The binder in this study covered a mostly helical face of a HEPN domain-containing protein from Umezawaea, where exposed hydrophobic side chains lie among arginines and histidines. Structures and outcomes alike were computed by prediction, and none was measured.

Target sequence: MNDRNVLDRLAHVERMLSDARTLDGVRVRCGAWLLRTTLERAVVALCAARCGPNGSMHAMLLSLPRYLDDDVAEDTAQLWHALCRAAHHHDYEIAPTVDELRGWHCDTARLADALLAELPDLLPRPRVEAGSRRRG

Starting binder: DVEAAMELLEFIFEDLMEMIENNGVGPKEAIRELREMFRKMLRMIRKGNKNKKKVIKKAMRMLLRFMDRYFPW

Structure prediction before any mutation:
């Protein structure tokens, strides 16, 4: 996982929000899905860096307090659950609002940044593996 | 606007391809279904001469249904 992939997803949602007067339930669901996968990729990246991805997203979210402030870990889990509900929203349910998507976008950006900041190496794999050659 | 929506569709398509390959969601059949669906969406958008925005919305709905089927969490 690299921060460019996270930035690209956040940028797509930001573009959707800038034209919010034309957003419909379908596009809000697409936005929520992008935010969910952004958060998921950051969580998977952190868990993989620490002790390997271990089973489901739910299991990985439960492990986050081992690496993060309890508040950050709790916020991440709560946001993920909210985004899951929003991404699978059926037409006959009350759709998420643009304001909800905007809040989720802000929260996802903050939490993904906190998760990626705990990675030992955020750069893409174009260089030699960390710690194998004269890394100090 | 239409260009930005097309960029979003292409991004979601490529993201789904990566997720299927990396997450082991249904093997060749899921990837084949995704590719066929994307080809269909591109044909619909090219043919949607007067209402591309509405056709793109329909294409996004098709992708969401695919995601619900293969990423149900």
């Amino acid at each position: 996982m690299n921060d460019r992939n996270v930035l690209d997803r956040l940028a797509h949602v930001e573009r959707m929000l800038s034209d919010a007067r034309t957003l419909d339930g379908v596009r809000v669901r697409c936005g929520a899905w992008l935010l969910r996968t952004t958060l998921e990729r950051a969580v998977v990246a952190l868990c993989a860096a620490r002790c390997g991805p271990n089973g489901s997203m739910h299991a990985m979210l439960l492990s986050l307090p081992r690496y993060l402030d309890d508040d950050v870990a709790e916020d991440t889990a709560q946001l993920w659950h909210a985004l899951c509900r929003a991404a699978h929203h059926h037409d006959y349910e009350i759709a998420p609002t643009v304001d909800e998507l905007r809040g989720w976008h802000c929260d996802t950006a903050r939490l993904a940044d906190a998760l990626l900041a705990e990675l030992p190496d955020l750069l893409p794999r174009p260089r030699v593996e960390a710690g194998s050659r004269r890394r100090g | 606007d239409v260009e930005a929506a097309m960029e979003l569709l292409e991004f979601i398509f490529e993201d789904l391809m990566e997720m299927i390959e990396n997450n082991g969601v249904g093997p060749k059949e899921a990837i084949r279904e995704l590719r066929e669906m994307f080809r269909k969406m591109l044909r619909m958008i090219r043919k949607g001469n007067k209402n591309k925005k509405k056709v793109i919305k329909k294409a996004m709905r098709m992708l969401l249904r695919f995601m619900d089927r293969y990423f149900p969490w």

The binder lay against this face with its first and third helices and its C-terminal tail. Each step mutated the reference, meaning the best design so far. Mutated residues always belong to the binder, and the partners they touch belong to the target.

## Step 1

In p.Phe11Met/p.Leu64Gln/p.Asp68Glu, the old Phe11 had touched target Asp8, Arg9, His12 and Leu34; Leu64 had touched Val26, Arg29 and Cys30; and Asp68 had hydrogen-bonded to His88. The set was predicted to be harmless, and the reference stayed. The binder shifted: Met11 kept most of the old partners, Gln64 moved to His88, and Glu68 had no steady contact. New contacts elsewhere may have offset the losses.

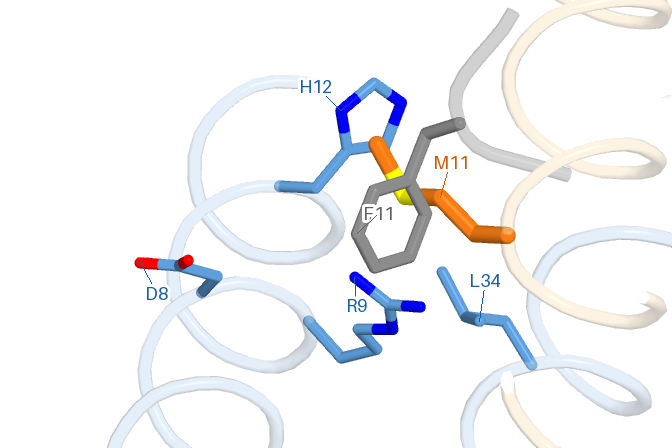
The p.Phe11Met site with target Asp8, Arg9, His12 and Leu34, showing the old side chain in gray, the new in orange and the target in blue. Dashes in these pictures mark polar contacts in a single prediction; the text goes by what most predictions agree on, which may be fewer bonds.

## Step 2

Next came p.Phe11Asn/p.Leu16Tyr/p.Met60Phe. Besides Phe11, it replaced Leu16, which rested on target Trp33, and Met60, which lay against Val26, Arg27 and Cys30. The predicted loss was large. The binder could not be placed reliably; a polar residue at 11 or crowding by the new rings could have been responsible.

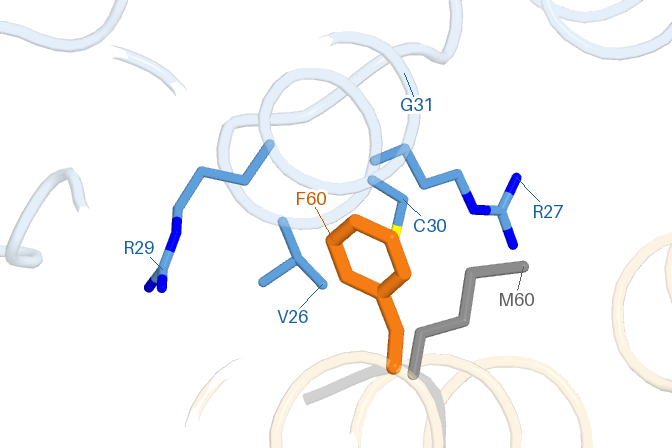
The p.Met60Phe variant laid onto the earlier pose, with target Val26, Arg27, Arg29, Cys30 and Gly31.

## Step 3

Before p.Ala4Tyr/p.Arg61Asn/p.Met67Asp, Ala4 had no steady partner, Arg61 touched target Val26, and Met67 touched Trp33. The score was about level, so nothing was carried forward. Tyr4 reached His12, Arg15 and Met16, Asn61 kept Val26, and Asp67 added a hydrogen bond to His88. The extra contacts brought no evident benefit.

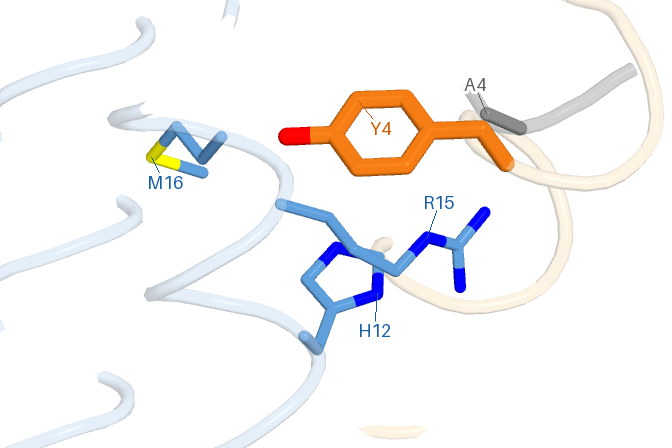
The p.Ala4Tyr site with target His12, Arg15 and Met16.

## Step 4

The mutations p.Leu8Pro/p.Lys53Arg/p.Phe71Thr replaced Leu8, packed against target Met16 and Leu34; Lys53, with no steady contact; and Phe71, which grazed Arg36 and His88. They were predicted to weaken binding. No dependable pose emerged. Proline disrupts helices, making it a plausible but unproven cause.

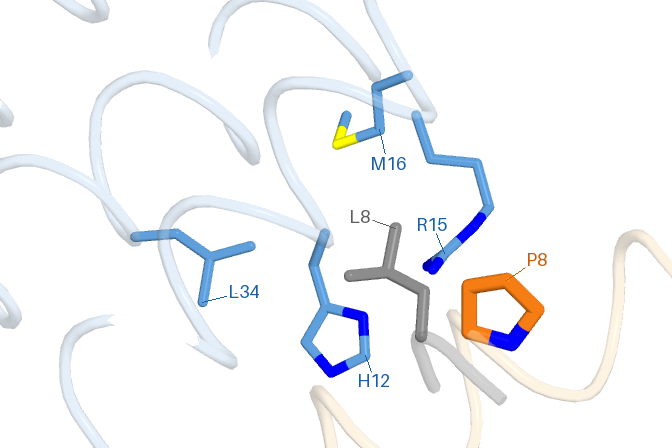
The p.Leu8Pro site with target His12, Arg15, Met16 and Leu34.

## Step 5

In p.Glu7Phe/p.Ile12Val/p.Lys57His, Glu7 had formed a salt bridge with target Arg15, Ile12 had touched Cys30, and Lys57 had paired with Asp24 beside Val26. The variant was inferior by the score. Its placement was uncertain, perhaps because the charge pairs were removed.

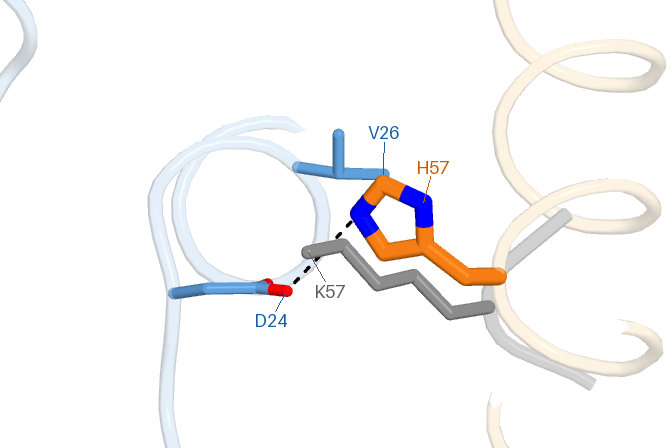
The p.Lys57His site with target Asp24 and Val26.

## Step 6

With p.Leu8Ile/p.Ile56Tyr/p.Arg61Gln, the residues replaced were Leu8 on target Met16 and Leu34, Ile56 brushing Arg27, and Arg61 on Val26. This combination was predicted to be harmful. Without a trustworthy pose, contacts could not explain why.

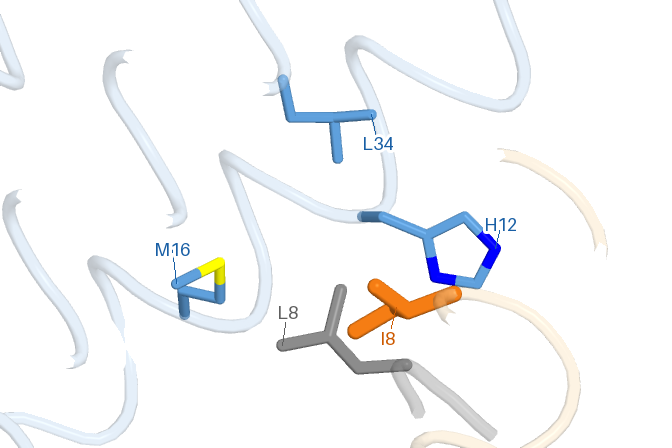
The p.Leu8Ile site with target His12, Met16 and Leu34.

## Step 7

The single mutation p.Phe11Gln removed the ring lying against target Asp8, Arg9, His12 and Leu34. The result was a predicted loss, with no settled pose. A polar amide probably suited the surface around Leu34 poorly, which would also fit Asn11 in step 2.

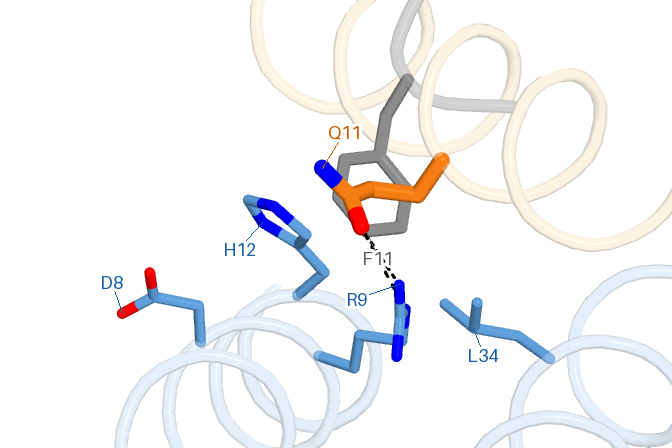
The p.Phe11Gln site with target Asp8, Arg9, His12 and Leu34.

## Step 8

The same ring and its contacts were exchanged in p.Phe11Val. Predicted binding was essentially unchanged, and the reference stayed. Val11 touched only target Arg9 and Leu34, suggesting that a small hydrophobic group sufficed.

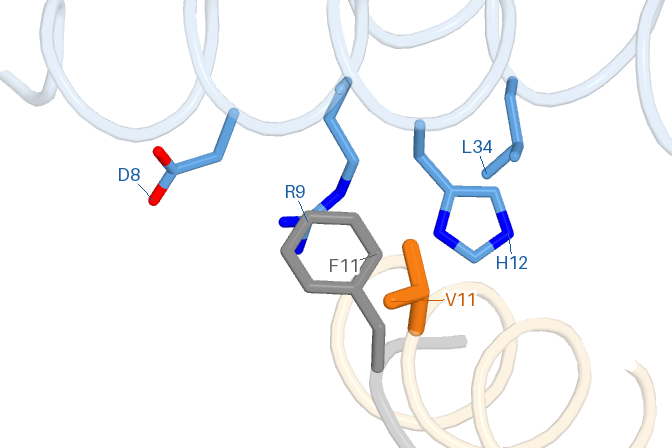
The p.Phe11Val site with target Asp8, Arg9, His12 and Leu34.

## Step 9

In p.Phe11Leu, the ring between target Arg9, His12 and Leu34 gave way to another aliphatic side chain. This was predicted to be helpful and became the reference. Leu11 packed against His12 and Leu34, while binder Glu14 gained a salt bridge to Arg9. Leucine may have filled the site better than valine while letting its neighbors settle more easily than phenylalanine did.

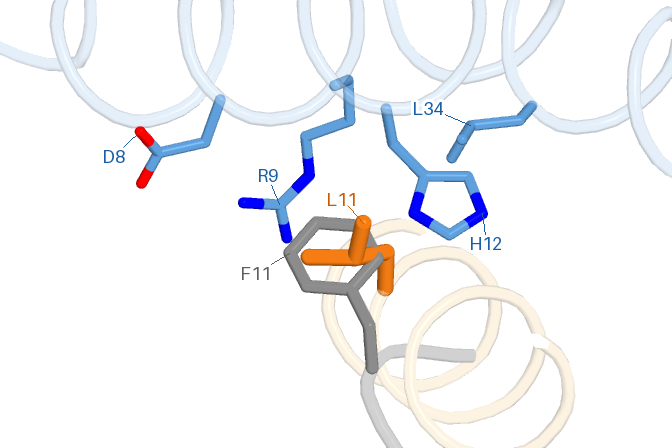
The p.Phe11Leu site with target Asp8, Arg9, His12 and Leu34.

## Step 10

Before p.Lys53Glu/p.Phe71Asp/p.Trp73Asn, Lys53 had no steady partner, Phe71 lay on target Trp33, and Trp73 touched Trp80 while its backbone hydrogen-bonded to Arg36 and His88. The variant was far superior by the score and became the reference. Glu53 paired with Arg27, despite the like charge of nearby target Asp24. Asp71 stayed on Trp33, paired with Arg36 and hydrogen-bonded to His88, and Asn73 kept Trp80. Matching acids to arginines probably helped, though no mutation was tested alone.

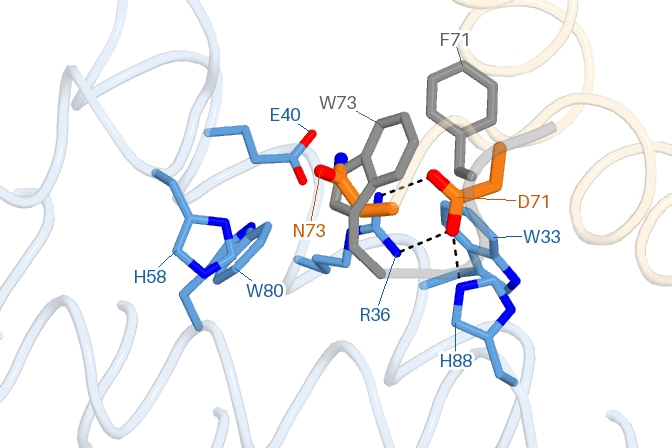
The p.Trp73Asn and p.Phe71Asp sites with target Trp33, Arg36, Glu40, His58, Trp80 and His88.

## Step 11

In p.Ala4Val/p.Leu8Thr/p.Gly48Ala, Ala4 had skimmed target His12, Leu8 had touched His12, Met16 and Cys30, and Gly48 had no steady contact. The set was predicted to strengthen binding and was carried forward. Val4 reached Met16, Thr8 hydrogen-bonded to His12 while keeping Met16 and Cys30, and Ala48 still had no partner. Threonine's hydroxyl and methyl may suit this mixed surface, but the credit could not be divided.

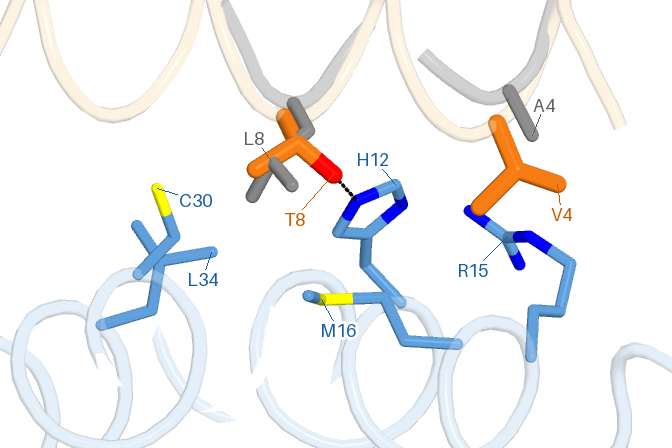
The p.Leu8Thr and p.Ala4Val sites with target His12, Arg15, Met16, Cys30 and Leu34.

## Step 12

The mutations p.Glu7Trp/p.Lys57Trp/p.Asp71Trp replaced residues paired with target Arg15, Asp24 and Arg36, respectively. A predicted loss followed, and the reference stayed. Trp7 lay on His12, Trp57 on Arg27 and Cys30, and Trp71 on Trp33. Aromatic packing apparently did not repay the lost salt bridges.

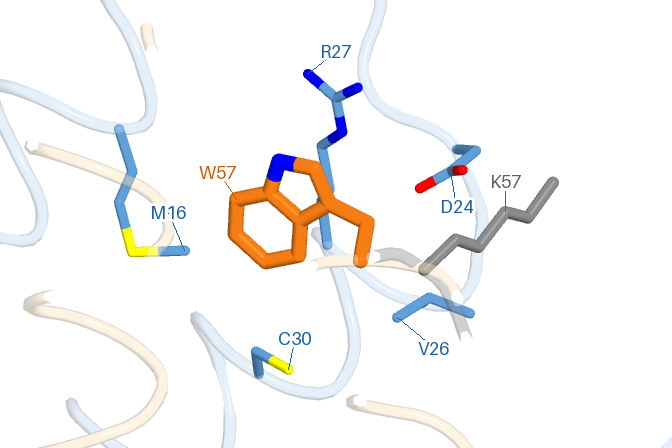
The p.Lys57Trp site with target Met16, Asp24, Val26, Arg27 and Cys30.

## Step 13

Before p.Asp1Met/p.Asp15Arg/p.Asp71Glu, Asp1 grazed target Asp19, Asp15 bridged Arg9 and Arg41 and hydrogen-bonded to Thr37, and Asp71 engaged Trp33, Arg36 and His88. The set was predicted to be very harmful. Met1 touched Asp19, and Glu71 kept Arg36 but lost His88. The binder's new arginine at 15 sat near Arg9 and Arg41, making repulsion the likeliest cause.

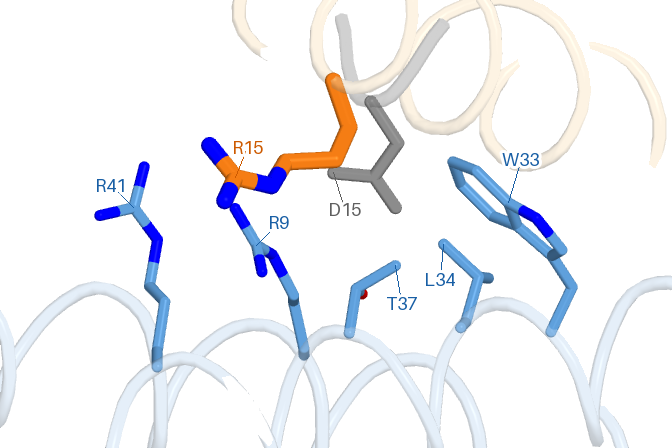
The p.Asp15Arg site with target Arg9, Trp33, Leu34, Thr37 and Arg41.

## Step 14

In p.Asp1Ile/p.Thr8His/p.Glu53Asp, Asp1 had brushed target Asp19, Thr8 had engaged His12, Met16 and Cys30, and Glu53 had paired with Arg27. The variant scored as inferior. Ile1 had no steady partner, and Asp53 kept the salt bridge. His8 kept threonine's partners, but the backbone hydrogen bond to His12 disappeared, as did binder Val4's contact with Met16. The larger ring may have pushed the helix away.

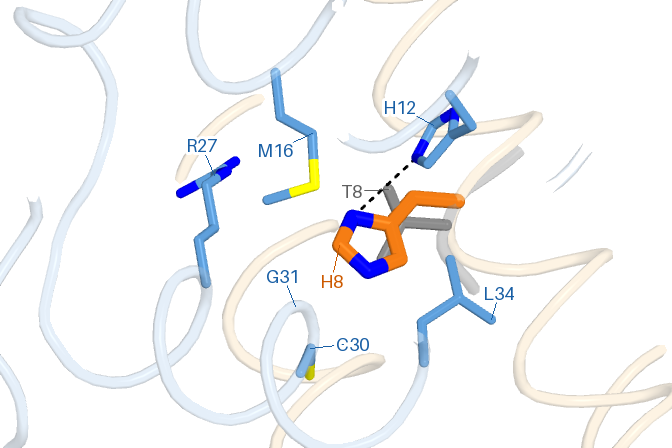
The p.Thr8His site with target His12, Met16, Arg27, Cys30, Gly31 and Leu34.

## Step 15

With p.Glu7Arg/p.Asp15Phe/p.Leu64Ala, the residues replaced were Glu7, paired with target Arg15; Asp15, paired with Arg9 and Arg41; and Leu64, lying on Arg29 and Cys30. Binding was predicted to weaken. Arg7 touched only His12, Phe15 rested on Trp33 and Thr37, and Ala64 hardly reached Arg29. Lost charge pairing and thinner packing may both have contributed.

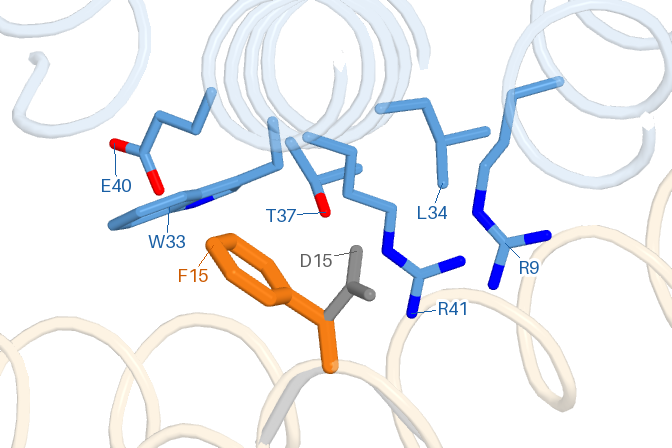
The p.Asp15Phe site with target Arg9, Trp33, Leu34, Thr37, Glu40 and Arg41.

## Step 16

Before p.Ile12Leu/p.Glu18Tyr/p.Arg61Glu, Ile12 touched target Cys30 and Leu34, Glu18 paired with Arg41, and Arg61 touched Val26. The changes were predicted to be harmless but were not kept. Leu12 and Glu61 preserved the old contacts, while Tyr18 had no steady partner, so that salt bridge seemed dispensable.

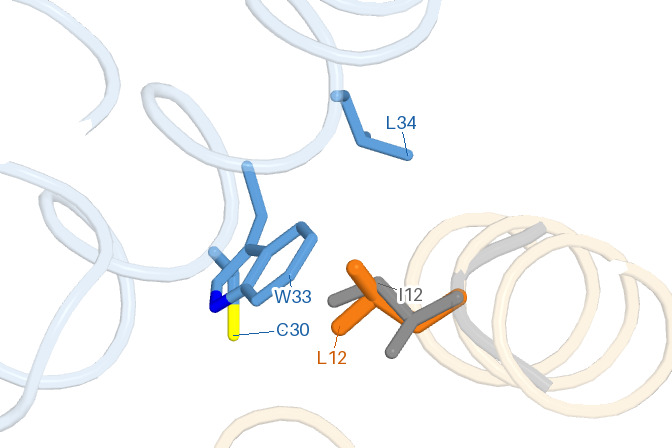
The p.Ile12Leu site with target Cys30, Trp33 and Leu34.

## What the target wants from a binder

The best design came from step 11 and also carried the mutations of steps 9 and 10. It was far superior to the start by the score, with a confidently predicted interface.

Final binder: DVEVAMETLELIFEDLMEMIENNGVGPKEAIRELREMFRKMLRMIRKANKNKEKVIKKAMRMLLRFMDRYDPN

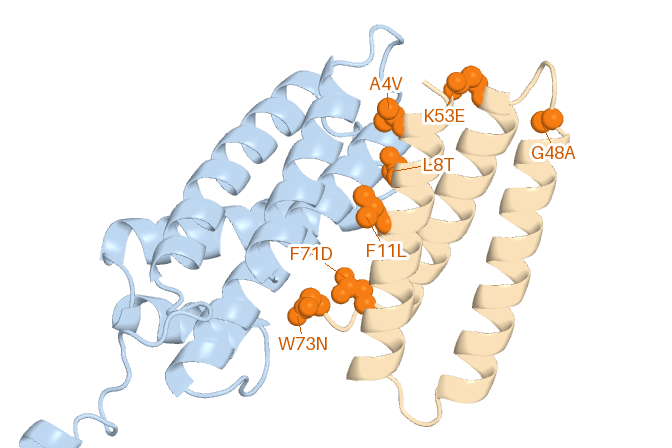
The final complex, with the target in pale blue, the binder in pale orange and side chains that differ from the start as orange spheres.

The predictions favored a hydrophobic center edged with complementary charges. The clearest preference, from single mutations, was for leucine at binder position 11, against target His12 and Leu34. The best design extended that center with Val4 on Met16, Ile12, Met60 and Leu64 around Cys30, and Met19 and Met67 on Trp33. Its compact Thr8 supplied hydrogen bonding to His12.

Around the center, the predictions favored acids facing the target's arginines: binder Asp15 between Arg9 and Arg41, Glu7 at Arg15, Glu53 at Arg27 and Asp71 at Arg36, with Lys57 answering target Asp24. These preferences rest on combined mutations and are less certain. Positions 18 and 61 appeared more tolerant.

The predictions argued against polar amides at 11, a positive charge at 15, proline or histidine at 8, and trading the salt bridges at 7, 15, 57 and 71 for aromatic bulk.